The target is a thioredoxin domain-containing protein from Pseudomonadota.

Target sequence, with residues cited unprefixed: MPEIVVSDLSQLETAINESPAVLAYFSGPNCNVCKVVKPKILELLKSQFPQMDLYYVDCDALPQAASQYGVLSIPAVALFFDRKETKRLVRTFSIGELEQAISRPYELLFTD

Starting antibody Fv, with heavy (H:) and light (L:) chains each numbered sequentially: VH: QVQLQQSGADLVRPGASVKLSCTASGFSISSHLMHWVKQRPEQGLEWIGRIIIALGTKKYAPKFQDKATLTADTSSNTAYLQLSSLTSEDTAVYYCGRNFFLLSWGQGTTLTVSS VL: DIVMTQSQKLMSTSVGDRVSITCKASQIVRTYLAWYQQKPGQSPKPLIYLATTRHTGVPDRFTGSGSGTDFTLTINNVQSDDLADYFCLQAYSDPATFGAGTKLELK

Predicted structure:
Amino acid sequence: MPEIVVSDLSQLETAINESPAVLAYFSGPNCNVCKVVKPKILELLKSQFPQMDLYYVDCDALPQAASQYGVLSIPAVALFFDRKETKRLVRTFSIGELEQAISRPYELLFTD
Amino acid sequence: QVQLQQSGADLVRPGASVKLSCTASGFSISSHLMHWVKQRPEQGLEWIGRIIIALGTKKYAPKFQDKATLTADTSSNTAYLQLSSLTSEDTAVYYCGRNFFLLSWGQGTTLTVSS
Amino acid sequence: DIVMTQSQKLMSTSVGDRVSITCKASQIVRTYLAWYQQKPGQSPKPLIYLATTRHTGVPDRFTGSGSGTDFTLTINNVQSDDLADYFCLQAYSDPATFGAGTKLELK
Repeated sequence: MPEIVVSDLSQLETAINESPAVLAYFSGPNCNVCKVVKPKILELLKSQFPQMDLYYVDCDALPQAASQYGVLSIPAVALFFDRKETKRLVRTFSIGELEQAISRPYELLFTD
Repeated sequence: QVQLQQSGADLVRPGASVKLSCTASGFSISSHLMHWVKQRPEQGLEWIGRIIIALGTKKYAPKFQDKATLTADTSSNTAYLQLSSLTSEDTAVYYCGRNFFLLSWGQGTTLTVSS
Repeated sequence: DIVMTQSQKLMSTSVGDRVSITCKASQIVRTYLAWYQQKPGQSPKPLIYLATTRHTGVPDRFTGSGSGTDFTLTINNVQSDDLADYFCLQAYSDPATFGAGTKLELK
């Protein structure tokens, strides 16, 4: 549920290995689409997936994100459940696509 | 109704291996997370690990990394815990459970390791 | 490993009382906390998950509260059937870890 602004990529790596559910959001300060998409992702997580954390990565501040996570364009979302990347969405995706990508793995972990 | 039926009590010698079973009814193990837990009177409850077939993941507590192997057979809807190189410290009741928060538990299997 | 501490190992109570059982995590576990009841010779029975959500069929006199590191299971209007051991579990960080338990008995 909370947004966590990543100060270095080791913080994201730790979160992936420790948290059961992580959304990594790769963005940048000069990406106008990224700025529009982020509040929509946060509202989706708050309303439907409250156990999932968003980790915000500024790819201009952390340029090694491209090599370490294979991020070639922004916005990008990488989903991690049980420490495994289950889905990646890049550039042009809808909130509906994101919701569908989260729903099944999230249900495996948190819904009975 | 959801049920987890575990294999019966077992008496084994030190150094052997054993494979404990947990058969599910009322749900498919391929669609759920399965845990294994060890209980001893003086040590309490200890998490052994989990298997999530749908995600293809298995995780073990560090102390069980070289002791336990989790497998599953979806055709028989059965999860397995294999314990190797048994010692007296492996004498315990072993539970399987379903769901990330262990919201269904099997009845337990008593394992006794004795010379 | 995250240590889950239940500081009260034994609590004495009377039927009709309100009892609070505490569980403290050595690190933040957010809301990834569950509570179980266990009676002799039985497997644990789930009571609460996600810190506050009652499992199906659990009476509403059982309530969970807390987040982060400090958690409480409250039993209102204790009944003789509630006399058991109570354990917490954190499922945030691997390995998942249990508290040592709190036994609830009658005065």

All structures and effects described here are computed, and none has been confirmed by experiment.

What does H:R50F+H:F100V do to the starting design? Predicted binding is much weaker, and the parent, the best design so far, stays unchanged. H:R50 in CDR-H2 forms a salt bridge with D82, while H:F100 in CDR-H3 rests against P20, L109 and F110. Losing the charge or shrinking the hydrophobic side chain could be responsible, but the variant has no reliable pose to examine.

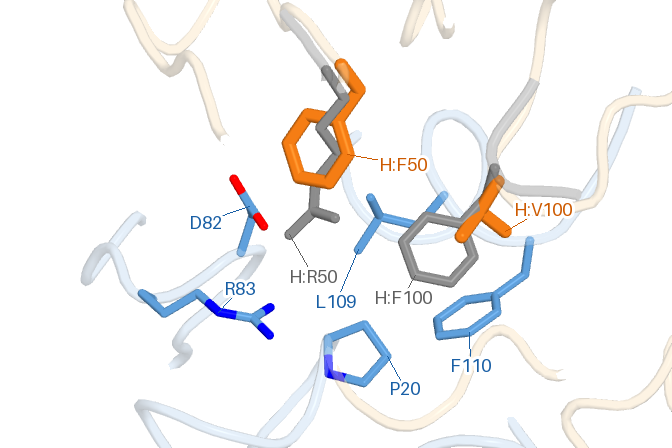
H:R50F+H:F100V near P20, D82, R83, L109 and F110, with old side chains gray, new ones orange and target residues blue. Dashes in these pictures mark polar contacts in a single prediction; some don't hold up in repeat predictions, and the text doesn't count them.

How does H:L33I+H:F100I compare? Predicted binding is about the same, so neither mutation is kept. H:L33 in CDR-H1 only grazes L108 and L109, whereas isoleucine packs against L109. H:I100 holds P20 and F110 but lets go of L109, so the two changes may offset each other.

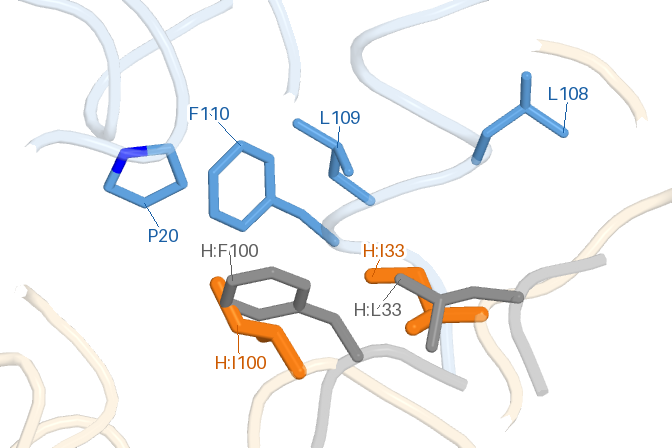
H:L33I+H:F100I near P20, L108, L109 and F110.

What about L:R30K in CDR-L1? Little change is expected, and the parent stands. Lysine keeps arginine's salt bridge to D53 on a target strand, suggesting that either positive side chain serves.

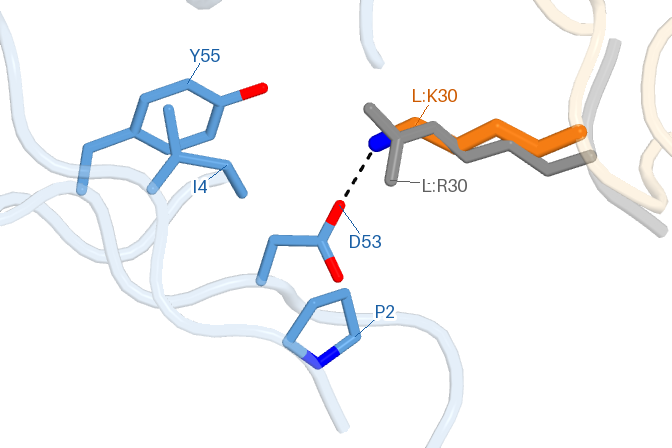
L:R30K near D53.

What follows from L:D94S in CDR-L3? It is expected to hurt and is dropped. The aspartate pairs with R83, while serine finds no steady partner. That salt bridge apparently outweighs any repulsion between the aspartate and nearby D82.

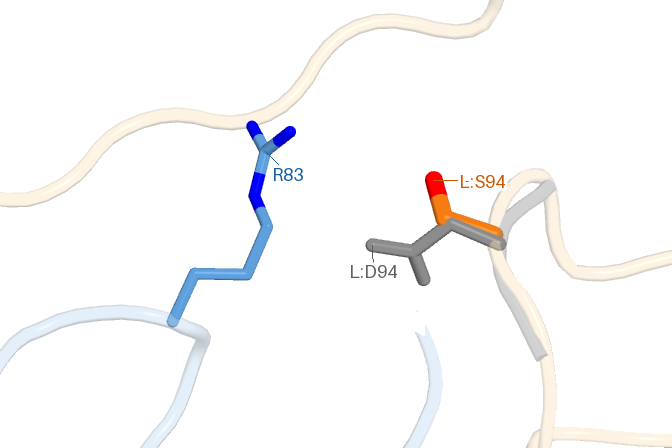
L:D94S near R83.

Does the neighboring L:S93T matter? Predicted binding hardly moves, and serine stays. It brushes E18 and R83, and threonine brushes only E18, so the added methyl group seems to have little to engage.

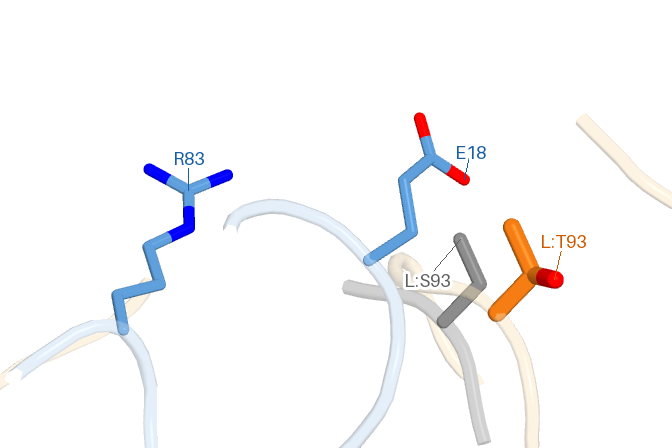
L:S93T near E18 and R83.

What is the effect of H:H32A in CDR-H1? Predicted binding is essentially level, and the parent is retained. Histidine and alanine both make only glancing contact with L108, so the ring appears to contribute little in this design.

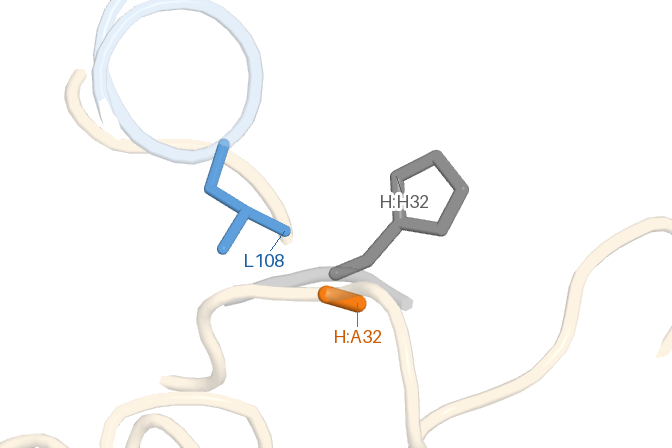
H:H32A near L108.

How does L:T31N in CDR-L1 fare? It is expected to help, and the variant becomes the parent. Asparagine preserves threonine's hydrogen bond to Q51, and neighboring L:Y32 gains another to the same residue. The amide may support a better polar network around this target loop.

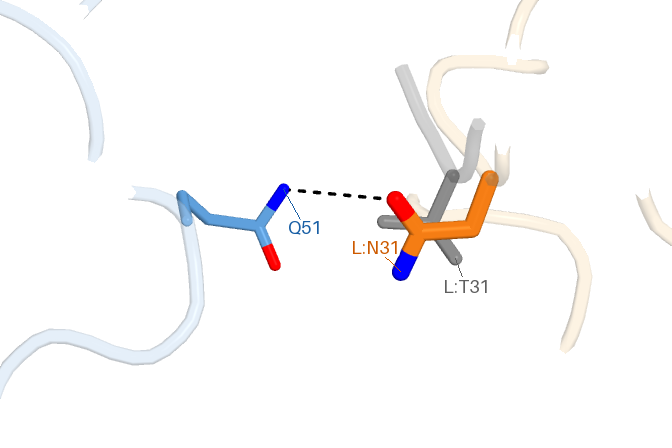
L:T31N near Q51.

What does L:Y32W+L:S93N do? Predicted binding is weaker, and the pair is discarded. Tryptophan still lies against P20, Q51 and F110 and hydrogen-bonds to Q51, but lacks tyrosine's bond to the Q51 backbone. L:N31 also loses its bond to Q51, and L:Y92 its packing on P20. These losses plausibly outweigh the new hydrogen bond from L:N93 to E18, though the mutations' effects cannot be separated.

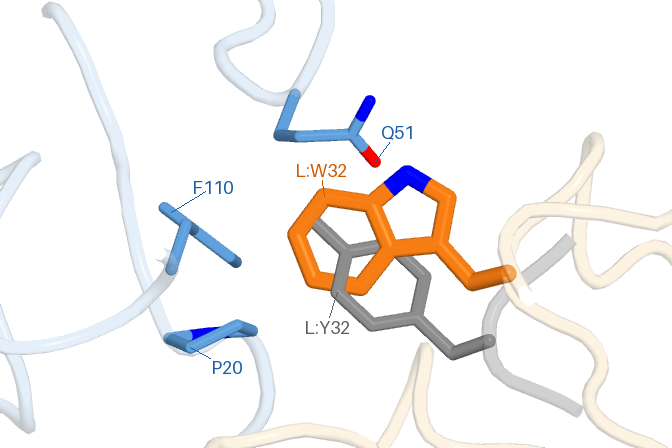
The L:Y32W mutation near P20, Q51 and F110.

And L:Y32R+L:Y92D? No clear change is expected, so both tyrosines stay. Arginine retains the hydrogen bonds to Q51, including the backbone one, and adds a salt bridge to D53, but gives up packing on Q51 and F110. Aspartate loses L:Y92's packing on S19 and P20. Elsewhere, L:N31 loses its Q51 bond while H:L33 gains contact with L108 and L109. Gains and losses seem to balance.

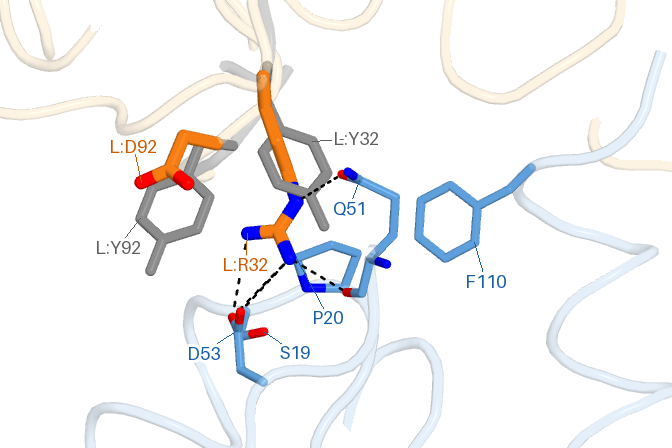
L:Y32R+L:Y92D near S19, P20, Q51, D53 and F110.

What happens with H:I52K+H:K59R in CDR-H2? The pair is expected to hurt badly and is rejected. In the parent, H:I52 packs against D82, and H:K59 touches D82 and R83 and bonds to the D82 backbone. Extra positive charge near H:R50 and the target's R83 may be unwelcome, but without a dependable pose the cause remains open.

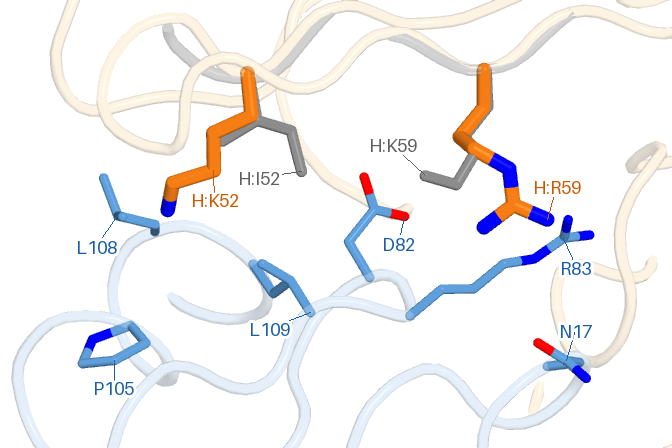
H:I52K+H:K59R laid onto the parent's pose, near D82 and R83.

How does H:S31D+L:R30K turn out? Predicted binding is stronger, and both mutations carry forward. In CDR-H1, aspartate replaces serine's hydrogen bond to the helical R104 with a salt bridge, while L:K30 maintains the pairing with D53. Since L:R30K alone was neutral in an earlier parent, the new charge pair is the likelier cause.

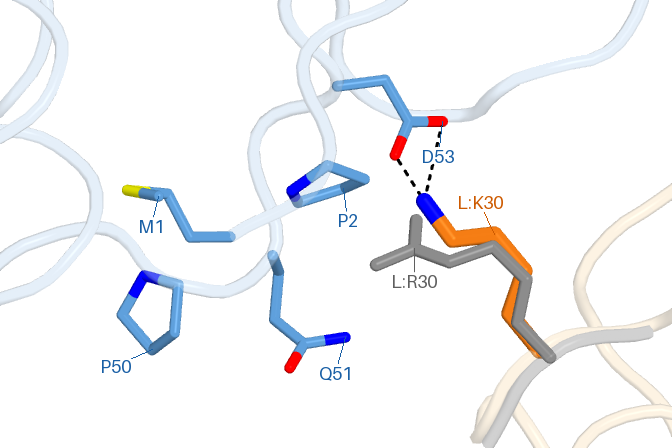
The L:R30K mutation near Q51 and D53.

What comes of H:F100L+L:S93T? The pair is expected to help and enters the parent. H:F100 here contacts P20 and L109, whereas leucine contacts P20 and F110. L:T93 only skims E18 and was neutral alone, which points toward leucine. Its shape may suit this hydrophobic patch, but the contacts do not explain the gain, since isoleucine reached the same residues in a neutral variant.

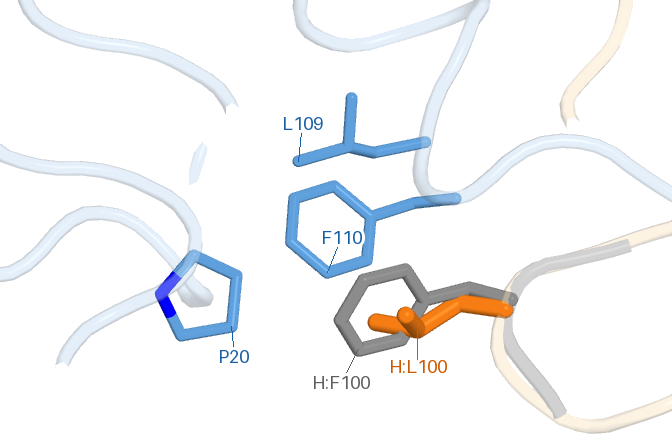
The H:F100L mutation near P20, L109 and F110.

What does L:Y32H bring? Predicted binding is weaker, so tyrosine remains. Histidine preserves the packing on P20 and F110 and a hydrogen bond to Q51, but misses the Q51 backbone. The tryptophan variant also lost that bond and fell back, while the arginine variant kept it and held level, suggesting that it matters more than an aromatic ring does.

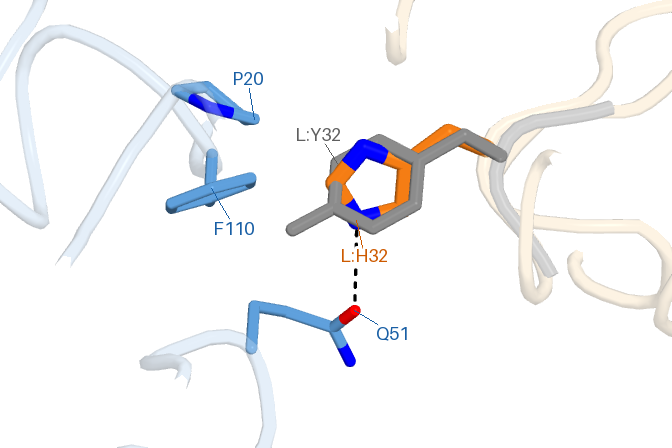
L:Y32H near P20, Q51 and F110.

What is the effect of H:L33N? It is expected to help and is adopted. Leucine scarcely reaches L108, whereas asparagine hydrogen-bonds to the backbones of L108 and L109, and H:L100 gains packing on L109. The end of this helix probably exposes backbone groups that an amide can satisfy and neither leucine's nor isoleucine's side chain can.

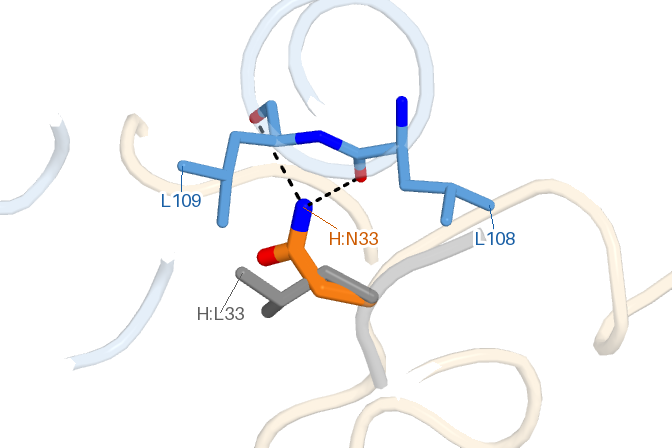
H:L33N near L108 and L109.

How does H:L55M in CDR-H2 compare? Predicted binding is much the same, and leucine stays. Methionine keeps the packing on F81 and L108 and the backbone hydrogen bond to K84. It adds contact with D82 while H:K59 loses contact with R83, apparently an even trade.

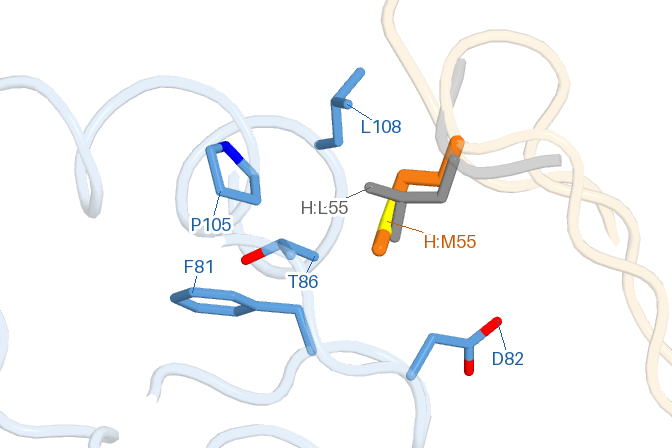
H:L55M near F81, D82 and L108.

And H:L55D at the same position? Predicted binding is far weaker, with no trustworthy pose, and the mutation is not kept. Aspartate would put a charge against hydrophobic F81 and L108, near acidic D82. That probably explains why it fares so differently from leucine and methionine.

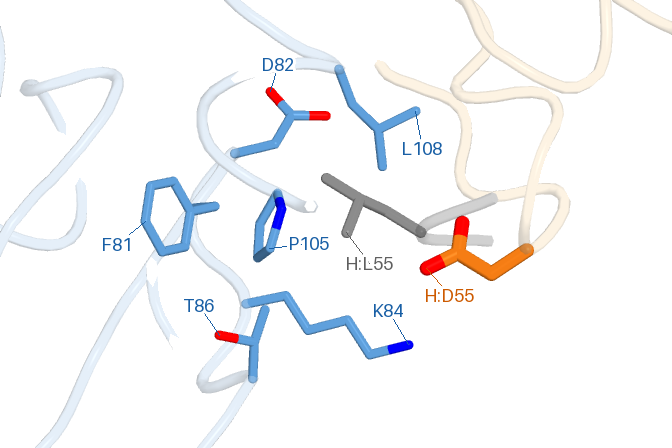
H:L55D laid onto the parent's pose, near F81, D82, K84 and L108.

The best design carries H:S31D+H:L33N+H:F100L+L:R30K+L:T31N+L:S93T. Its modelled interface is confident, and its predicted binding is much stronger than the starting design's.

Final sequence: VH: QVQLQQSGADLVRPGASVKLSCTASGFSISDHNMHWVKQRPEQGLEWIGRIIIALGTKKYAPKFQDKATLTADTSSNTAYLQLSSLTSEDTAVYYCGRNLFLLSWGQGTTLTVSS VL: DIVMTQSQKLMSTSVGDRVSITCKASQIVKNYLAWYQQKPGQSPKPLIYLATTRHTGVPDRFTGSGSGTDFTLTINNVQSDDLADYFCLQAYTDPATFGAGTKLELK

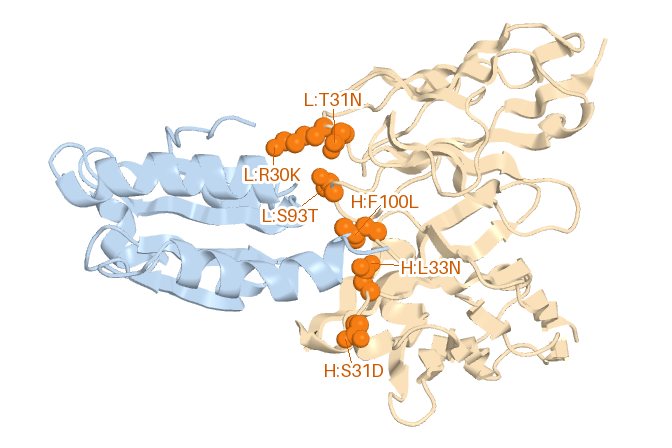
The final complex, with the target pale blue, the binder pale orange and side chains that differ from the start as orange spheres.

For this target, the predictions favor hydrophobic side chains at two sites: leucine or methionine at H:55 against F81 and L108, and leucine at H:100 against L109 and F110. They favor polar partners for the target's backbone, with asparagine at H:33 for L108 and L109, and tyrosine at L:32 for Q51, supported by asparagine at L:31. Around these lie complementary charges: aspartate at H:31 for R104 and at L:94 for R83, and lysine or arginine at L:30 for D53. H:R50 with D82 and H:R98 with D112 persist too, though neither is tested alone.

The predictions argue against aspartate at H:55, removing the charge at L:94, and replacements at L:32 that lose the Q51 backbone bond. They also strongly disfavor H:R50F+H:F100V and H:I52K+H:K59R, without showing which member of each pair is responsible.